Q: The target is a UTRA domain-containing protein from Streptomyces: MHLGHVGVRVVEDVTAQIPREEERERLRLGAGEPVLRLTRTAYDAGDRPIQADVMLMPAGRQQLRYEIRLGPSQRG

The starting binder is an antibody Fv: VH: QVQLQQSGAELARPGASVKLSCKASGYDFAKYILQWLKQRPGQGLEWIGAISLEPPYLKFTQKFKDKATLTADKSSTTAYMQLSSLASEDSAVYYCARGDIETLDLDYWGQGTTLTVSS VL: QAVVTQESALTTSPGETVTLTCRSSTGAVTEDSDVNWVQEKPDHLFTGLIGGTTNRFPGVPARFSGSLIGDKAALIITGAQTEDEAIYFCALNLLGVFVFGGGTKLTVL

Predicted starting complex, target first:
């Protein structure tokens, strides 16, 4: 029985921004190095947000990698 | 021995700011993240945010992204959380907890800092 | 809002095996889930026990184990000792943010 396909949907927004001075110091950003802001919102099966968070990281030394398997849908 | 020693109890007025500290010892400070948590009676534990030095990043829940400011000083092995615009709902015990950068565990905890916000 | 549910209280005796459970409102806890178990003893003494659902942290007594039971995470204490009387929290790692259950108070008589 397949009824367990109630998955968590995740939306991620990635933005490069000019850092605020305090962010530059805290993240030890280089001159002219932008900050990456990654905003995540997780949703339940009814499209209700169940978590939202923000991550700040240096753009010059960080890599966001996404892998997507192409095939039958899987839970999770 | 891994230890996280937190600063002492704080009493603050609404609208003020407070800076809490978490002094780490017994491990390579830069190799682990420092996470911050809030505990109120009847509200349980809430995860606030984390700071990583290597690789550098900051992370917060949306609820706390404008309330909490996280910093760390590698030379003193001390992490800090500043809470701004204090209100009564900010009264709680605040913990720092260490986690491996890859697994993001909650293995060692500080003893907690009690913050009381009273008008 | 994700909700993590635990038993509010359990009572056991020294030498018995007790199982604490952890259920998530976001769906079944699976082998791909990351659950931490944390012990709180009196005076706010928190100690991590289990990470990655099953992995005991260094120095944690072998009587503590983490597992999956059906669609829930479980903390199993095999041969409970009086010093195990504490509050036990389940924390679900949801996209790098921990969501905590309300805690289970374990009494050992």
């Amino acid at each position: 029985m397949h009824l367990g396909h109630v998955g968590v949907r995740v939306v991620e927004d990635v933005t490069a921004q000019i850092p605020r001075e305090e962010e530059r110091e805290r993240l030890r950003l280089g001159a002219g190095e932008p900050v990456l802001r990654l905003t995540r919102t997780a949703y339940d099966a009814g499209d209700r947000p169940i978590q939202a968070d923000v991550m700040l990281m240096p753009a010059g030394r960080q890599q966001l990698r996404y892998e997507i398997r192409l095939g039958p849908s899987q839970r999770g | 021995q891994v230890q996280l020693q937190q600063s002492g109890a704080e009493l603050a007025r609404p609208g003020a700011s407070v800076k809490l500290s978490c002094k780490a010892s017994g491990y390579d400070f830069a190799k682990y993240i420092l996470q911050w948590l809030k505990q109120r009676p009847g509200q349980g534990l809430e995860w606030i945010g984390a700071i990583s030095l290597e690789p550098p990043y900051l992370k917060f829940t949306q609820k706390f992204k404008d309330k909490a400011t996280l910093t760390a000083d590698k030379s003193s092995t001390t992490a800090y959380m500043q809470l701004s615009s204090l209100a009564s709902e900010d009264s709680a015990v605040y913990y720092c907890a260490r986690g491996d950068i890859e697994t993001l565990d909650l293995d060692y905890w500080g003893q907690g800092t009690t913050l009381t916000v009273s008008s | 809002q994700a909700v993590v549910t635990q038993e509010s209280a359990l009572t056991t005796s020294p030498g018995e095996t007790v199982t604490l459970t952890c259920r998530s409102s976001t769906g079944a806890v699976t082998e791909d889930s990351d659950v931490n178990w944390v012990q709180e003893k009196p005076d706010h003494l928190f100690t991590g026990l289990i990470g990655g659902t099953t992995n005991r942290f260094p120095g944690v007594p072998a009587r503590f184990s983490g597992s999956l039971i059906g669609d829930k995470a479980a903390l199993i204490i095999t041969g409970a000792q009086t010093e195990d009387e504490a509050i036990y929290f389940c924390a679900l790692n949801l996209l790098g943010v921990f969501v905590f259950g309300g805690g289970t108070k374990l009494t050992v008589l």

Where does it sit on the target?

A: All structures and binding effects here are computed, not measured. Numbering runs sequentially along each chain rather than following an antibody scheme.

The site centers on the target strand from I50 to P58. Heavy-chain CDR-H2 and the adjoining framework lie along it, making backbone hydrogen bonds with target A52, V54 and L56, and also reach R26 and L27 on a target helix. The light chain meets target I50 and Q51, with CDR-L3 extending to target V10 and R40.

Q: What does the replacement K59F do in the heavy chain?

A: This CDR-H2 lysine rests against target D53 and M55 and forms a salt bridge with D53, although the positively charged target R40 is close. Phenylalanine is predicted to diminish binding, so the starting design remains the running best. The variant has no reliable pose, but losing the charge pairing with D53 is a plausible cause.

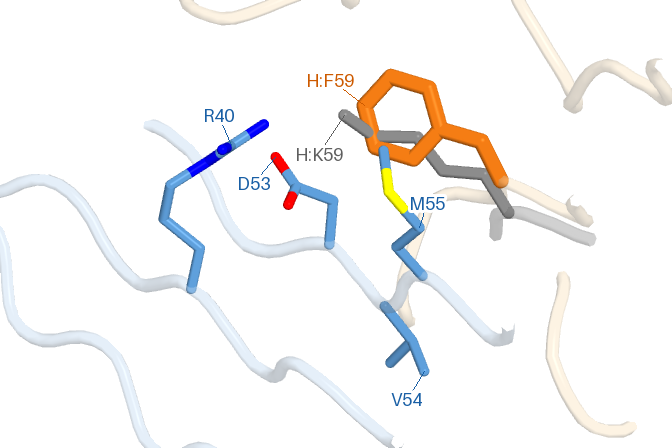
Heavy-chain K59F, with the old side chain in gray, the new one in orange, and target R40, D53, V54 and M55 in blue. The close-ups each come from a single predicted structure, whose polar contacts are dashed; the text follows the consensus of the predictions, so the two can differ.

Q: How about light-chain T26W?

A: T26, in CDR-L1, touches target I50. The replacement is favored by the calculation and joins the running best. Tryptophan keeps I50 and also reaches target V8, while light-chain A2 now packs against I50. The broad ring probably covers nonpolar surface that threonine is too small to span.

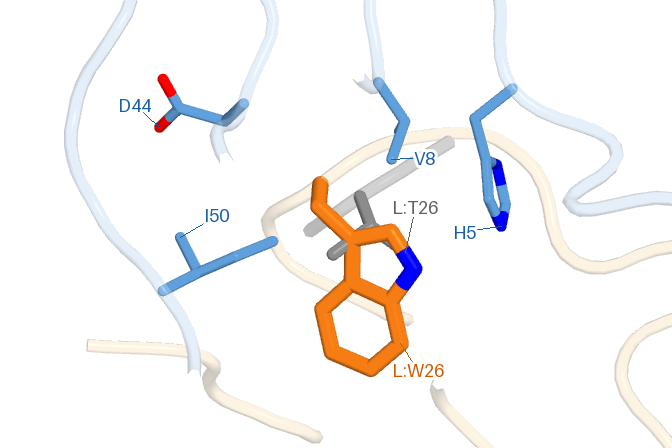
Light-chain T26W with target H5, V8, D44 and I50.

Q: Heavy-chain Y57 lies against target M55 and M57. What happens with Y57R?

A: That variant is a far poorer predicted binder and is dropped. Its placement is too uncertain to describe. Methionines make good partners for an aromatic ring, so a flexible, charged side chain is likely a bad substitute at this CDR-H2 position.

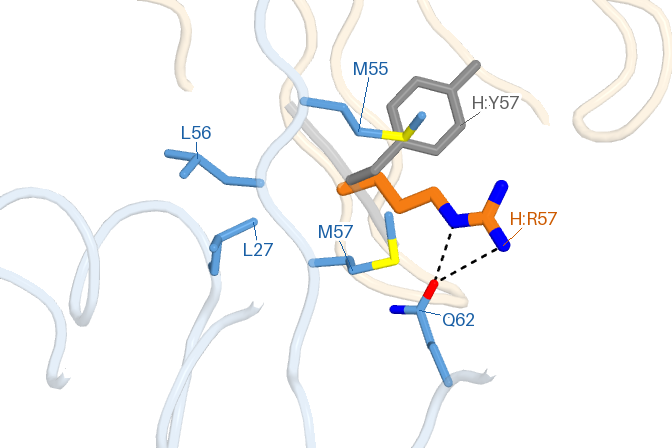
Heavy-chain Y57R with target L27, M55, L56, M57 and Q62.

Q: And light-chain V99H, in CDR-L3?

A: The valine only grazes target Q51. Histidine is expected to enhance affinity, and it is carried forward alongside light-chain W26. It both packs against Q51 and hydrogen-bonds to it, which suggests that a longer, polar side chain is a better match for the glutamine's amide.

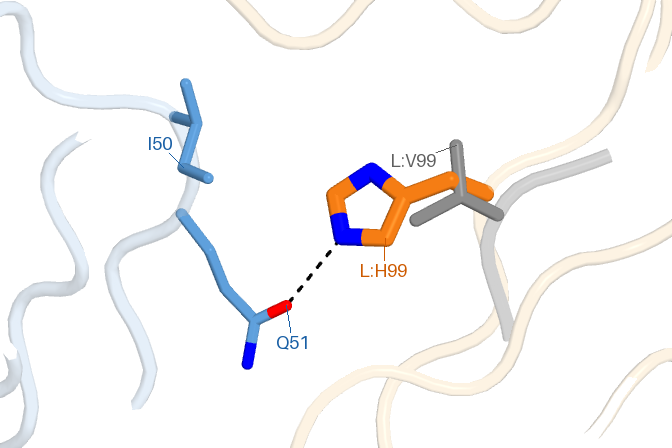
Light-chain V99H beside target I50 and Q51.

Q: What comes of heavy-chain P55K?

A: This CDR-H2 proline makes marginal contact with target Q62. Predicted binding is about the same with lysine, so the running best keeps proline. Lysine also just brushes Q62, apparently finding no partner for its charge.

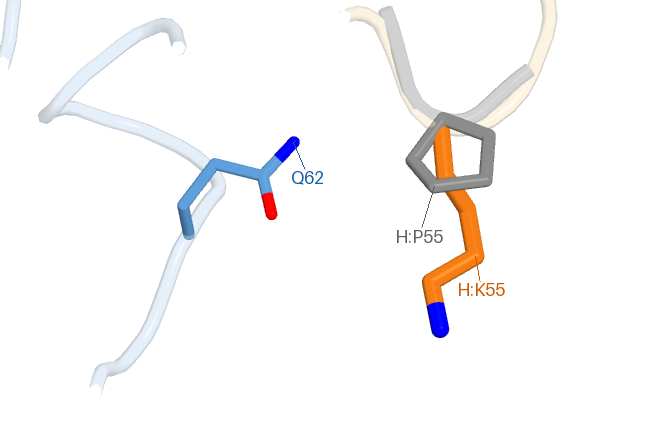
Heavy-chain P55K near target Q62.

Q: What about light-chain L94G?

A: L94, in CDR-L3, packs against target I50 and Q51, and its backbone hydrogen-bonds to Q51. Glycine is strongly disfavored by the calculation and is not kept. The backbone bond survives, but the packing disappears. Light-chain A2 also loses target I50, light-chain W26 trades target V8 for V6, and light-chain L95 picks up target L3 and V6. Removing the leucine probably leaves a gap and loosens the loop, which those new contacts do not offset.

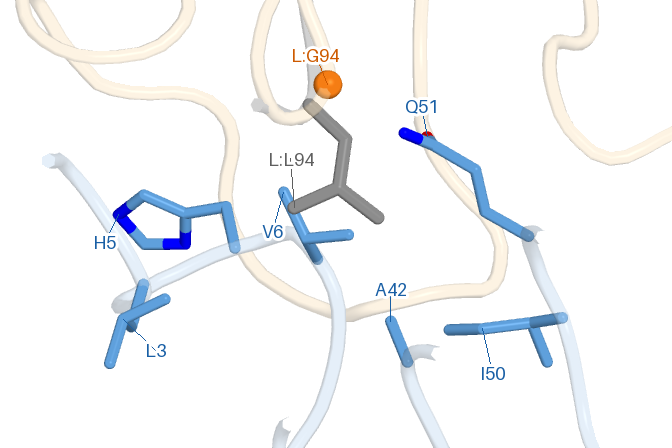
Light-chain L94G with target L3, V6, I50 and Q51 among the surrounding residues.

Q: And asparagine at that position, light-chain L94N?

A: Relative to the leucine lying on target I50 and Q51, it is expected to hurt binding, so leucine stays. Asparagine retains the packing and backbone bond with Q51 and adds a side-chain hydrogen bond to it. However, it loses I50, as does light-chain A2, and light-chain W26 loses target V8. Both L94 variants point to nonpolar contact with I50 as something an extra hydrogen bond does not replace.

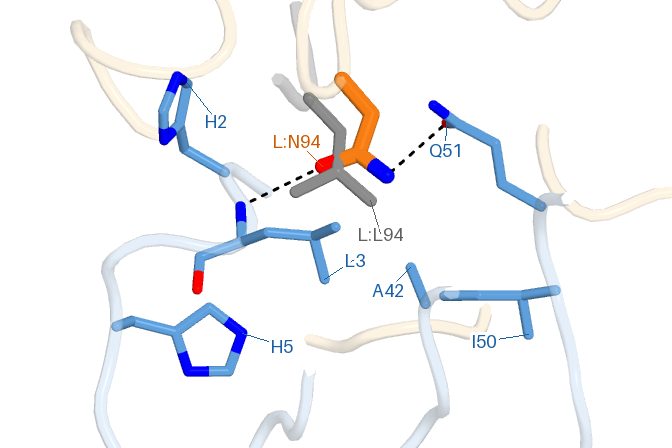
Light-chain L94N with target H2, L3, H5, A42, I50 and Q51.

Q: Light-chain S33, in CDR-L1, has no consistent target contact. How does S33R fare?

A: The calculation shows little preference, and serine is retained. Arginine reaches target G4, resting against it and hydrogen-bonding to its backbone. These contacts bring no evident gain, perhaps because ordering a long side chain against a loop costs about as much as it returns.

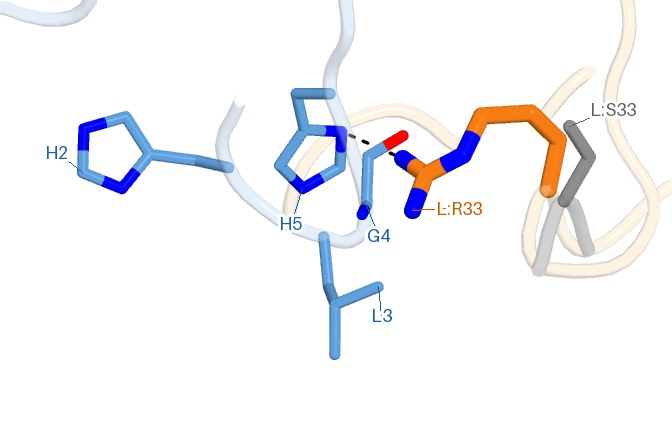
Light-chain S33R with target H2, L3, G4 and H5.

Q: What about light-chain D32E, next door?

A: D32 likewise has no stable contact with the target. The replacement is expected neither to help nor to hurt, and the running best stands. The longer glutamate skims target H2 and L3, probably too lightly to matter.

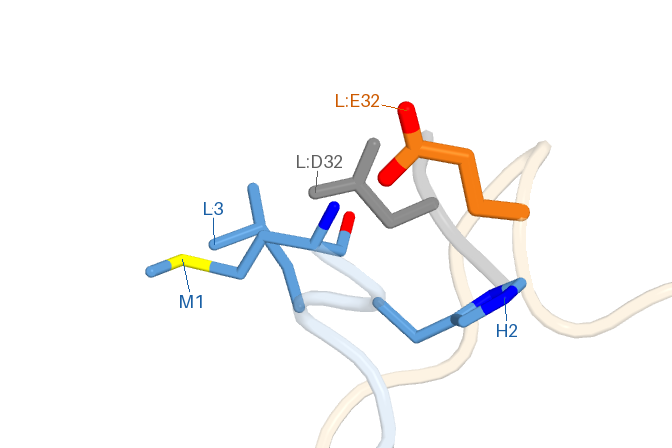
Light-chain D32E near target M1, H2 and L3.

Q: How does light-chain L95F compare with the running best?

A: L95, in CDR-L3, sits against target V10 and R40. Phenylalanine leaves predicted affinity essentially level and is not adopted. It preserves those contacts, adds target M1 and makes a backbone hydrogen bond to R40. The position seems to accept a larger hydrophobic group without rewarding it.

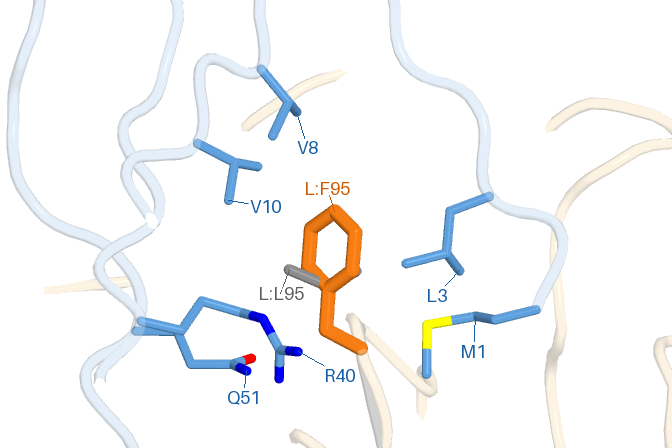
Light-chain L95F with target M1, L3, V8, V10, R40 and Q51.

Q: And light-chain L95K, replacing that same leucine on target V10 and R40?

A: Lysine is predicted to diminish binding sharply, so leucine remains. No dependable pose emerges for this variant. A likely explanation is that it puts a positive charge beside both the nonpolar V10 and the positive R40.

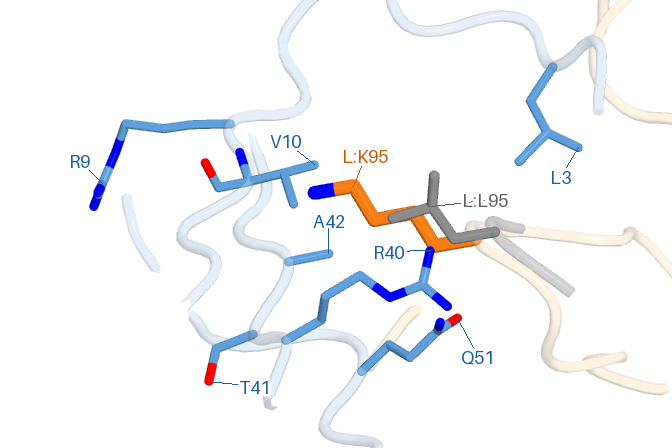
Light-chain L95K laid onto the earlier design's pose, with nearby target residues including L3, V10, R40 and Q51.

Q: What does light-chain V97A do?

A: This CDR-L3 valine fits against target Q51 and D53. Alanine is expected to reduce affinity and is set aside. It loses D53 and scarcely reaches Q51. Although both target residues are polar, valine's branches appear to fill useful space against them.

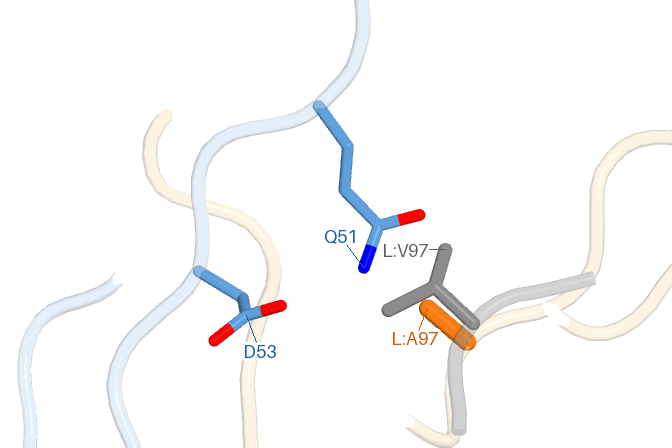
Light-chain V97A beside target Q51 and D53.

Q: What happens with light-chain A28T?

A: A28, in CDR-L1, makes no persistent contact with the target. The variant is a comparable predicted binder, so alanine stays. Threonine has only a glancing contact with target V6, consistent with a position at the rim of the interface.

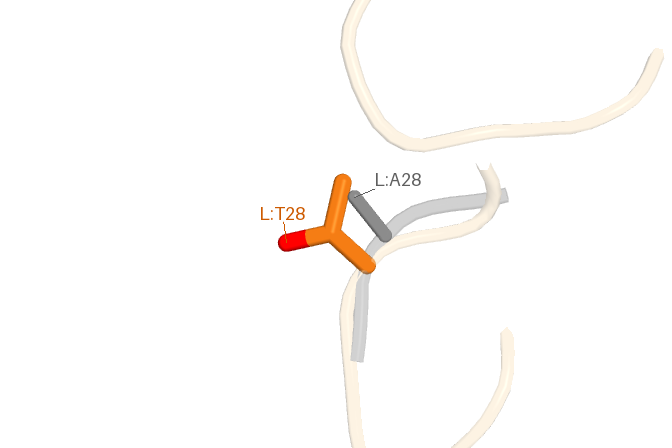
Light-chain A28T, with no target residue close enough to be drawn.

Q: Back at the heavy-chain proline that brushes target Q62, what about P55S?

A: Predicted binding hardly moves, and the running best is unchanged. Serine touches Q62 just as faintly. With proline, lysine and serine performing alike, this side chain seems to contribute little.

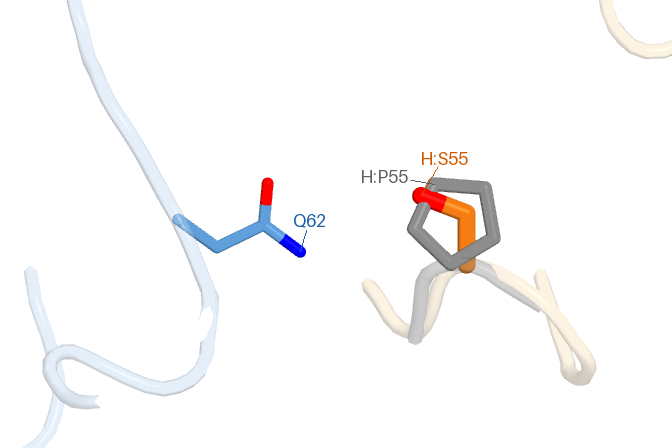
Heavy-chain P55S near target Q62.

Q: What is the effect of heavy-chain L58Y?

A: L58, in CDR-H2, lies against target R26, L27 and L56, and its backbone hydrogen-bonds with that of L56. Tyrosine is predicted to boost binding and enters the running best, joining light-chain W26 and H99.

It keeps the same partners, and the differences appear around it. Heavy-chain F60 gains contact with target L56, and the backbone of heavy-chain L70 hydrogen-bonds to target R26. Heavy-chain Q62 meets target V54, while heavy-chain K65 leaves it. The larger ring may seat the heavy chain more snugly against the helix and strand.

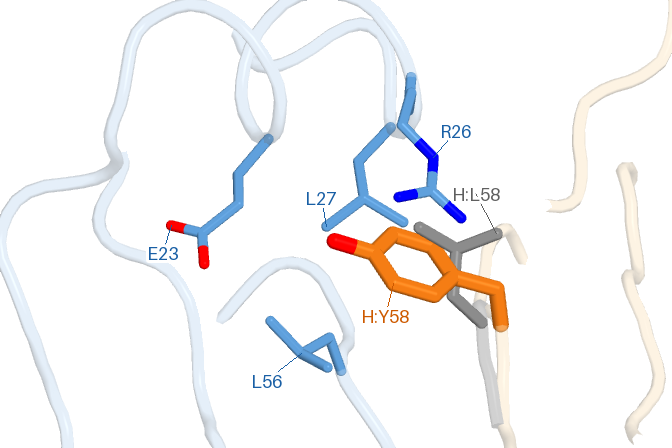
Heavy-chain L58Y with target E23, R26, L27 and L56.

Q: What about a negative charge in CDR-L3, with light-chain L95E?

A: In the running best, L95 contacts target L3, V10 and R40, with a backbone hydrogen bond to R40. Glutamate is disfavored by the calculation and is not carried forward. It merely grazes target R40 and Q51, forming no salt bridge. Since phenylalanine is tolerated and either charge is penalized, hydrophobic packing is probably what this position supplies.

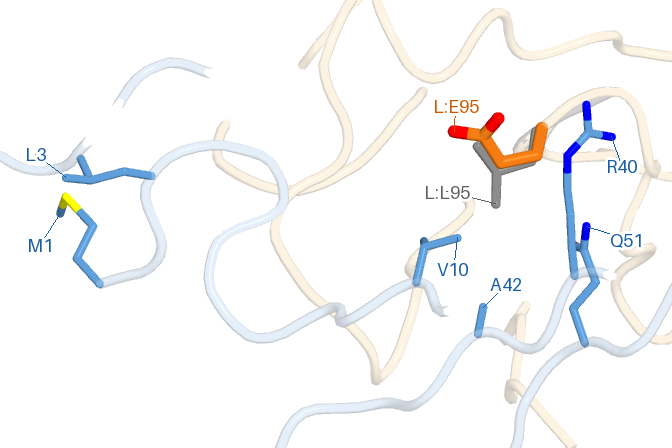
Light-chain L95E with target M1, L3, V10, R40, A42 and Q51.

Q: How does heavy-chain Y57R fare now that its neighbor is Y58?

A: Y57 still rests on target M55 and M57. The replacement is again expected to hurt binding greatly, and tyrosine stays. This time there is a pose to read: arginine keeps M57 but loses M55, and heavy-chain L70 loses its backbone bond to target R26. That supports the inference that these methionines prefer an aromatic face.

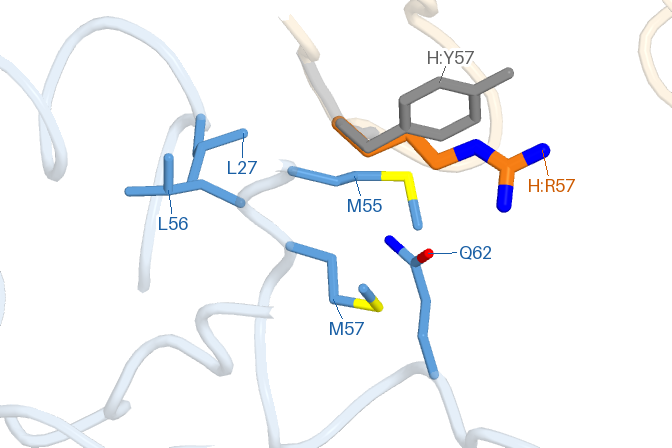
Heavy-chain Y57R shown with target L27, M55, L56, M57 and Q62.

Q: Which design comes out best overall?

A: The one combining light-chain T26W, light-chain V99H and heavy-chain L58Y. It is a far better predicted binder than the start, and its interface is modelled with confidence.

Its sequence is: VH: QVQLQQSGAELARPGASVKLSCKASGYDFAKYILQWLKQRPGQGLEWIGAISLEPPYYKFTQKFKDKATLTADKSSTTAYMQLSSLASEDSAVYYCARGDIETLDLDYWGQGTTLTVSS VL: QAVVTQESALTTSPGETVTLTCRSSWGAVTEDSDVNWVQEKPDHLFTGLIGGTTNRFPGVPARFSGSLIGDKAALIITGAQTEDEAIYFCALNLLGVFHFGGGTKLTVL

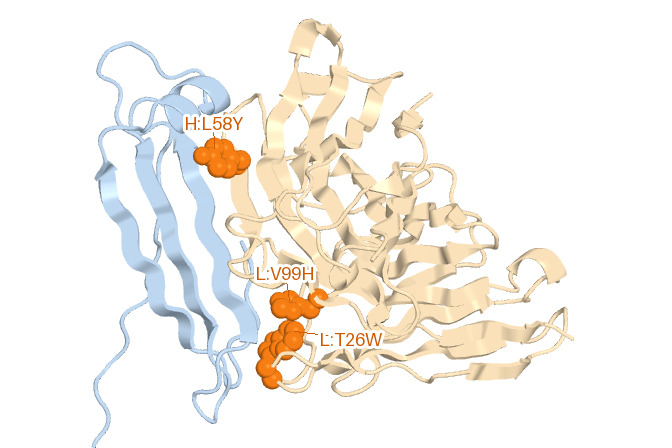
The whole final complex, with the target in pale blue, the binder in pale orange and the side chains that differ from the start as orange spheres.

Q: What does this target want from a binder?

A: The predictions favor backbone pairing with target A52, V54 and L56, flanked by substantial, closely fitting side chains. In the heavy chain, that means an aromatic ring at 57 against target M55 and M57, and tyrosine at 58 against target R26, L27 and L56. Lysine is preferred to phenylalanine at heavy-chain 59, near target D53, though its salt bridge is not seen in the final model, so charge pairing may be only part of the reason.

In the light chain, they favor tryptophan at 26 across target V8 and I50, leucine at 94 on target I50 and Q51, and leucine or phenylalanine at 95 against target V10 and R40. Valine's bulk suits light-chain 97, and histidine at light-chain 99 gives target Q51 a hydrogen-bond partner.

The predictions argue against arginine at heavy-chain 57, either charge at light-chain 95, a tiny or polar residue at light-chain 94, and trimming light-chain 97. The replacements at heavy-chain 55 and light-chain 28, 32 and 33 make little computed difference, even when they add contacts. The favored replacements all lie along the target's I50 to P58 strand and add to the interface while preserving their own position's existing contacts.